Scientist: The target is the Core-binding (CB) domain-containing protein from Kiritimatiellales: MAKEHVKRKMSGKEQVFWGKYAEKLAKYGVSGRNAEWHVRRAQEFVYGLDGLKLNAVSSAYLDSYLDVLGRTPGFKVWQLRQVIYALRILFLEMTELDWPAAYDWKKGSGRLIRHFGIQLPWQAVF

The starting antibody Fv, numbered sequentially along each chain, is: VH: QVQLVQSGAEVKKPGSSVKVSCKASGGDFSRHRVSWVRQAPGQGLEWMGGIIPLLDLTNYAQKFQGRVTITADESTSTAYMELSSLRSEDTAVYYCARRDPDDDPSMTGLSVWGQGTLVTVSS VL: AIRMTQSPSSVSASVGDRVTITCRASQGVVIFLAWYQQKPGRAPKLLISTGNKRPSGVPSRFSGGGSGRGFTLTISSLQLEDFATYYCQQSLGLFSTFGQGTKVEIK

Predicted structure:
Amino acid sequence: MAKEHVKRKMSGKEQVFWGKYAEKLAKYGVSGRNAEWHVRRAQEFVYGLDGLKLNAVSSAYLDSYLDVLGRTPGFKVWQLRQVIYALRILFLEMTELDWPAAYDWKKGSGRLIRHFGIQLPWQAVF
Amino acid sequence: QVQLVQSGAEVKKPGSSVKVSCKASGGDFSRHRVSWVRQAPGQGLEWMGGIIPLLDLTNYAQKFQGRVTITADESTSTAYMELSSLRSEDTAVYYCARRDPDDDPSMTGLSVWGQGTLVTVSS
Amino acid sequence: AIRMTQSPSSVSASVGDRVTITCRASQGVVIFLAWYQQKPGRAPKLLISTGNKRPSGVPSRFSGGGSGRGFTLTISSLQLEDFATYYCQQSLGLFSTFGQGTKVEIK
Repeated sequence: MAKEHVKRKMSGKEQVFWGKYAEKLAKYGVSGRNAEWHVRRAQEFVYGLDGLKLNAVSSAYLDSYLDVLGRTPGFKVWQLRQVIYALRILFLEMTELDWPAAYDWKKGSGRLIRHFGIQLPWQAVF
Repeated sequence: QVQLVQSGAEVKKPGSSVKVSCKASGGDFSRHRVSWVRQAPGQGLEWMGGIIPLLDLTNYAQKFQGRVTITADESTSTAYMELSSLRSEDTAVYYCARRDPDDDPSMTGLSVWGQGTLVTVSS
Repeated sequence: AIRMTQSPSSVSASVGDRVTITCRASQGVVIFLAWYQQKPGRAPKLLISTGNKRPSGVPSRFSGGGSGRGFTLTISSLQLEDFATYYCQQSLGLFSTFGQGTKVEIK
């Protein structure tokens, strides 16, 4: 569940959208507190677009967003993996865009791993 | 027709804090980032941080991390910026700014600016 | 943090001149870039948003170009009211950075 003050202010359309996203998370085996964090990560992305529609987002925007997060002081590798996983579900299940299916979601994780020298098996994300 | 109205000018002593308000009218306050930007005399624009009120989601420029606190009150459509441990170098005009929610969705940028608040830090 | 560097820092020009100001990111790929005009004692005014878009009321002599890390603002025929300071701004997710500014002065 989103934090109490966030839920109180959402429109009916937003409630439907985030409810559907939460249902999709369950399809991917994401539930409980972990689902709350995935919703939060997706919301940070969506509301951070500041009016740009989600269906207008390019893969170049996503690449830049992840690069900035990976360079943010105090942002941990596991948090970035959580963002990548949350955004993968968002783009695959909640948009009409074609590029998310062809996007190299492993490359985003690999970019951060190479930058910090951390080796993580991709299969552990799924 | 979004408008941003800021609190009045302030004179502060070094080491104190200042809290500037920014009241929004017309349009959706909660879903759009309110940014705080300052400008010292004769200097350029400096982004300090911002908040997305709906999420209570803040980010601060590294230079101000630890001294700046940005908050929002959705019930009054007002954002606040508090800067602590003031120094003479903090003398500046402080602006709040945001996007007009009626702008073309593909258009970004700070189209709406408050009038600015002069904060003078002197002994 | 992405630094935005404007060039030149100042330019002296005459009415009717074509003026080009550049803005370059220190790293990454900039998606949302905006240009602002500021006159003394006034709040900045948005001139160009991402995708080279002009808000209503901005004259057509202002145009934006570029992508990736390098961007331009062009004033095709400088007018008296265009003598001002110009700033670029990048925004990405929750962070933003302004360029240091370019002052356009009467020659």

Colleague: All structures and binding effects here are model predictions, not experimental findings.

Scientist: Imagine the starting design, our baseline, with VH L54Q and VL L92F. How does affinity compare?

Colleague: It is predicted to be far lower. In the baseline, VH L54 in CDR-H2 rests on target Y47, and VL L92 in CDR-L3 lies against target Y61, S64, Y65 and V68. The variant has no reliable pose. Polar glutamine or bulky phenylalanine may suit these largely hydrophobic patches poorly, but either could be responsible.

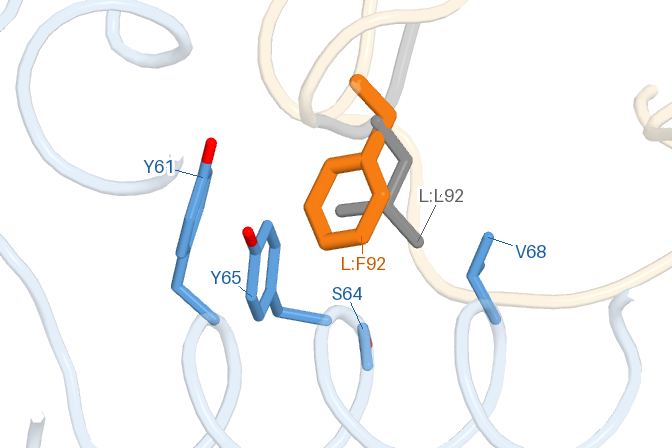
VL L92F beside target Y61, S64, Y65 and V68, with the old side chain gray, the new one orange and the target blue. Here and below, any dashes link polar atoms that lie close in one sampled model; the discussion ignores those that don't recur across predictions.

Scientist: Suppose we swap in VH L55V and VL F32P. Is that an upgrade?

Colleague: More of a wash, the predictions say. At VH 55, valine keeps leucine's contact with target Y47 but loses target Q43 and the backbone hydrogen bond to target R40. In CDR-L1, proline keeps target Y61 but loses target L52. New packing, VH L54 on target M10 and VL V30 on target A60, may compensate.

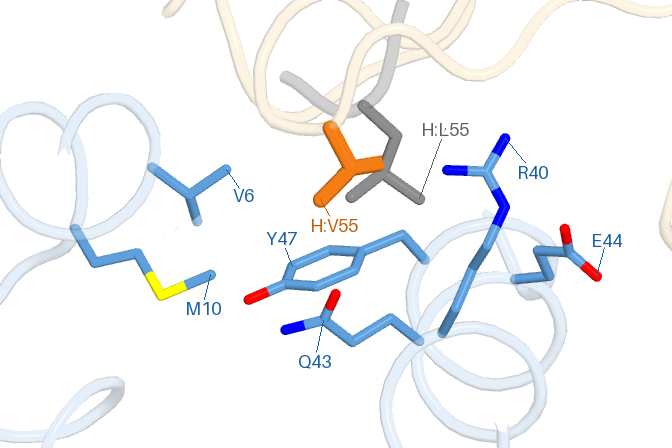
VH L55V with target R40, Q43, E44 and Y47.

Scientist: Would VH L54Y together with VH L55V impair recognition?

Colleague: Yes, severely, in the model. The tyrosine keeps target Y47, reaches target M10 and hydrogen-bonds to target E14, while the valine again touches only Y47. Those gains don't explain the drop. Since L55V was tolerated in another pairing, I suspect the large ring, though this round doesn't isolate it.

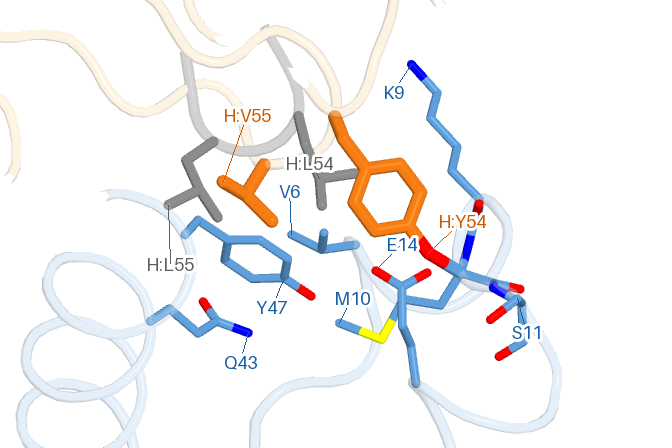
VH L54Y and L55V with target M10, E14, Q43 and Y47.

Scientist: What does VH L55E alone do to affinity?

Colleague: It sharply reduces predicted affinity. Leucine lay across target Q43 and Y47, whereas glutamate yields no dependable pose. A carboxylate is probably costly to bury there, particularly near the target's own acidic E44.

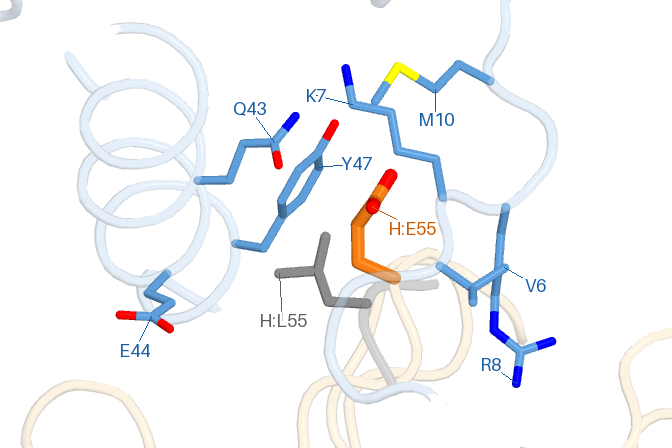
VH L55E with target M10, Q43, E44 and Y47.

Scientist: Is the antibody a worse binder after VH S106R?

Colleague: No, it is expected to bind about the same. This CDR-H3 serine has no consistent contact, and arginine only grazes target L52, apparently finding no partner for its charge. The baseline stays.

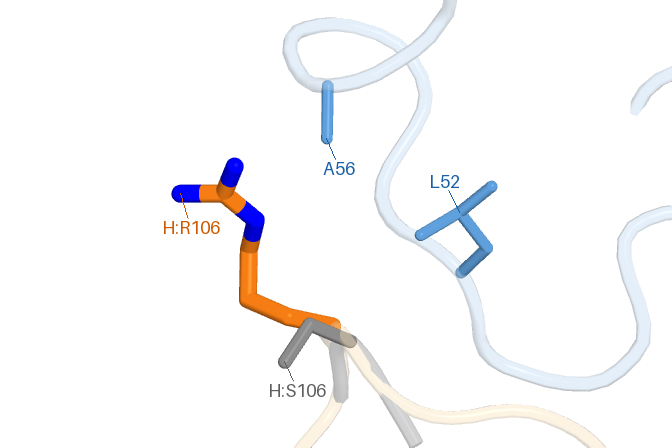
VH S106R near target L52 and A56.

Scientist: Up, down or flat for VH R31Y with VL F32L?

Colleague: Predicted binding goes down. VH R31, in CDR-H1, forms a salt bridge with target E14, hydrogen-bonds to the target K9 backbone and leans on target Y47. Tyrosine hydrogen-bonds to E14 and the target S11 backbone, but cannot pair charges. The VL leucine keeps target Y61 and loses target L52. Proline lost that contact too without an overall penalty, so the missing salt bridge is the likelier cause.

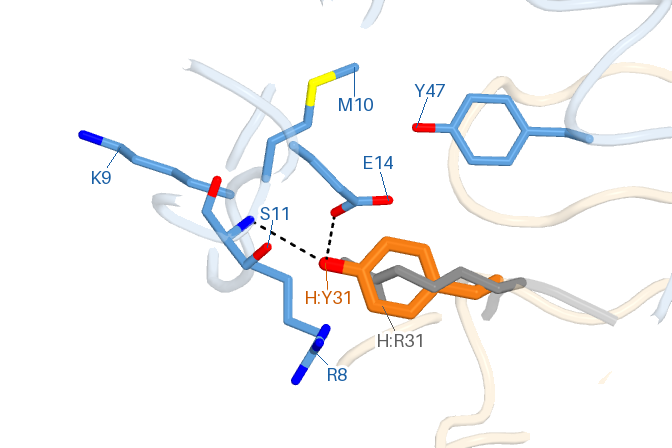
VH R31Y with target K9, S11, E14 and Y47.

Scientist: Picture a version differing only by VL I31V. How does it compare?

Colleague: Its computed affinity is roughly unchanged. The shorter CDR-L1 side chain still meets target Y61 but lets go of target A60, and VL L92 slips off target Y65. Those contacts seem dispensable.

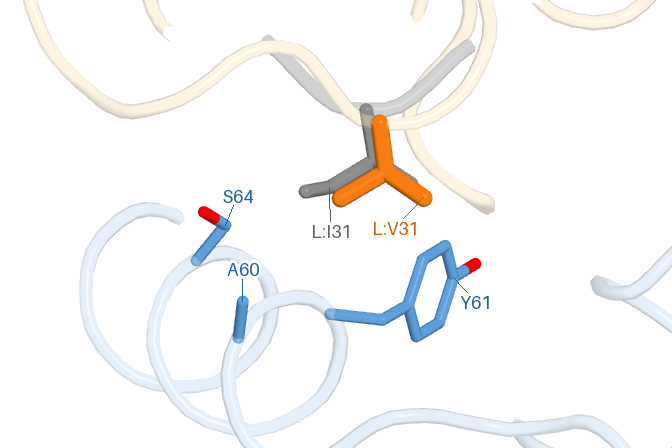
VL I31V with target A60, Y61 and S64.

Scientist: Would swapping in VL L92I be an upgrade?

Colleague: Yes, a predicted upgrade, and it becomes the baseline. Isoleucine touches target Y61, S64, Y65 and V68 just as leucine did, so the contacts don't explain the gain. Branching closer to the backbone may fit this helical surface better.

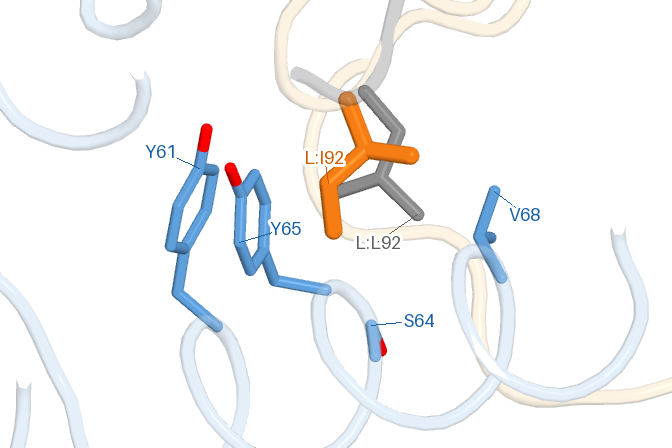
VL L92I with target Y61, S64, Y65 and V68.

Scientist: Say I claim that VH L54I plus VL I31D impairs recognition. True?

Colleague: Not true; modelled recognition improves, and both substitutions join the baseline. VH I54 keeps target Y47 and adds target M10, a natural partner for an aliphatic side chain. VL D31 gives up target A60 and Y61, while neighboring VL V30 picks up A60 and the VL G28 backbone hydrogen-bonds to target S64. VH R31 loses its bond to target K9. Better VH packing, a resettled CDR-L1 or both could account for the gain.

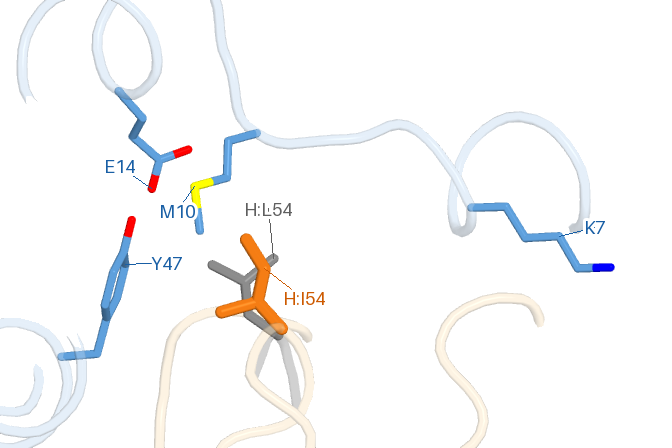
VH L54I with target M10, E14 and Y47.

Scientist: What do VH L55G and VH S106V do to affinity?

Colleague: They reduce it greatly, by prediction. Glycine abandons target Q43 and Y47 and merely brushes target R40, while valine loses serine's faint touch on target L52. VH R33 also loses its hydrogen bonds to target G48 and D50. Given how little position 106 touches, removing the leucine probably matters more.

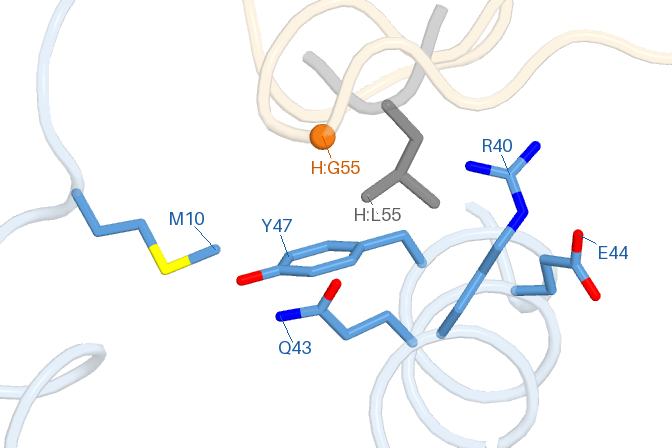
VH L55G with target R40, Q43, E44 and Y47.

Scientist: Does it bind worse than the baseline with VH M107P and T108G?

Colleague: No, about the same in the model, so neither is kept. In CDR-H3, methionine only skimmed target L52, whereas proline sits against target G51 and L52. Glycine trades threonine's L52 contact for a backbone-to-backbone hydrogen bond with target D50. But VH H32, R33 and R99 lose hydrogen bonds to D50, so gains and losses may cancel.

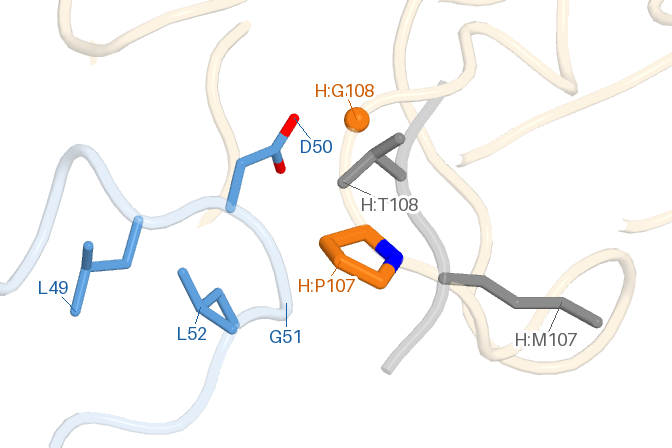
VH M107P and T108G with target D50, G51 and L52.

Scientist: VH L55N with VL G93W: up, down or flat?

Colleague: Far down, as computed. Asparagine retains target Y47 but loses target Q43 and R40, and VH I54 comes off target M10. In CDR-L3, tryptophan spreads over target Y61, S64, Y65 and V68, but glycine's backbone hydrogen bond to Y61 disappears. Polarity at VH 55, crowding at VL 93 or both may be to blame.

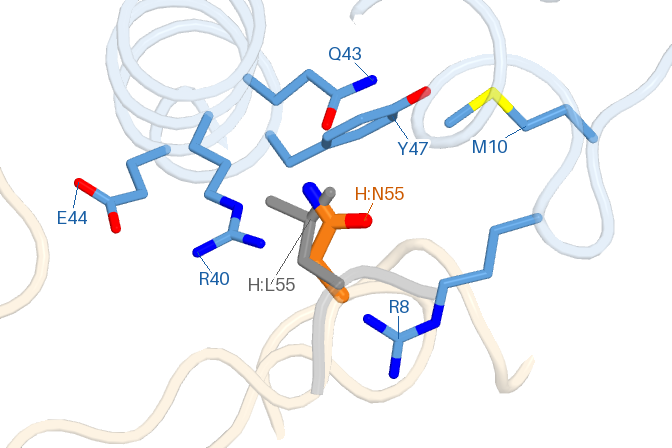
VH L55N with target M10, R40, Q43 and Y47.

Scientist: Imagine the baseline with only VH L57W. Where does affinity land?

Colleague: Lower, according to the prediction. Tryptophan rests on target E44, as this CDR-H2 leucine did. VL L94 gains packing on target Y65 and L69, but the hydrogen bonds from VH R33 to target G48 and from VL G93 to target Y61 are lost. The bulk may nudge both chains out of position.

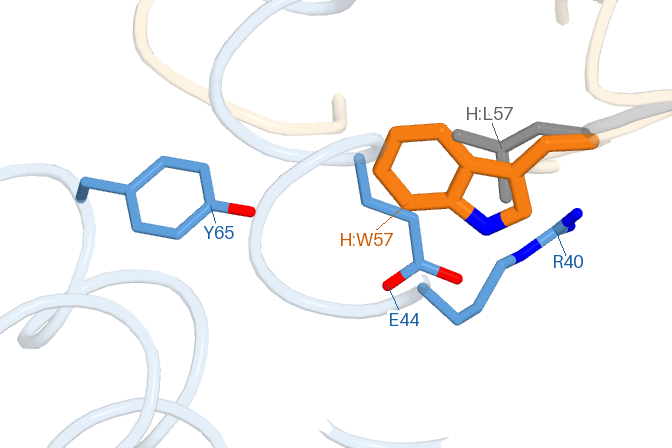
VH L57W with target R40, E44 and Y65.

Scientist: Suppose we make VH T58A. An upgrade?

Colleague: No, a predicted wash. Neither threonine nor alanine at this CDR-H2 position holds a contact with the target, which probably explains the indifference.

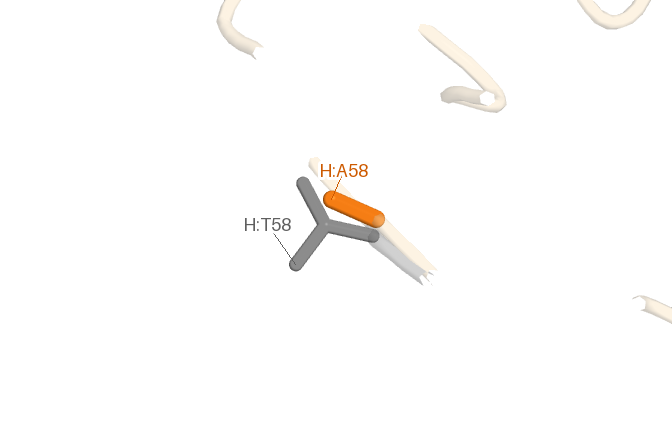
VH T58A, with no target residue close enough to be drawn.

Scientist: Which design comes out best overall?

Colleague: The one carrying VH L54I, VL I31D and VL L92I. It is predicted to bind far better than the start, with a confidently modelled interface: VH: QVQLVQSGAEVKKPGSSVKVSCKASGGDFSRHRVSWVRQAPGQGLEWMGGIIPILDLTNYAQKFQGRVTITADESTSTAYMELSSLRSEDTAVYYCARRDPDDDPSMTGLSVWGQGTLVTVSS VL: AIRMTQSPSSVSASVGDRVTITCRASQGVVDFLAWYQQKPGRAPKLLISTGNKRPSGVPSRFSGGGSGRGFTLTISSLQLEDFATYYCQQSIGLFSTFGQGTKVEIK

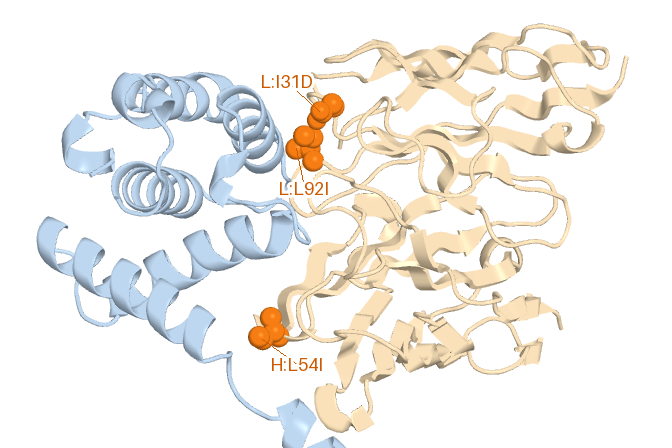
The whole final complex, with the target pale blue, the binder pale orange and the side chains that differ from the start as orange spheres.

Scientist: So what does this target want from a binder?

Colleague: The predictions favor medium-sized aliphatic side chains on its tyrosine-centered patches. Around target Y47, that means VH I52, I54 and L55, with L57 against target E44. Around target Y61, it means VL I92, supported by VL V30 and F32, with VL F95 on target V68. VL 31 need not make contact.

They also favor keeping the polar anchors: positively charged VH R31 against target E14, VH H32, R33 and R99 around target D50, and the backbone bonds from VL G28 and G93 to target S64 and Y61.

They disfavor glutamate at VH 55 and tryptophan at VH 57. On evidence from paired substitutions only, also avoid glycine or asparagine at VH 55, glutamine or tyrosine at VH 54, and large rings at VL 92 or 93. Extra contacts alone don't ensure better predicted binding.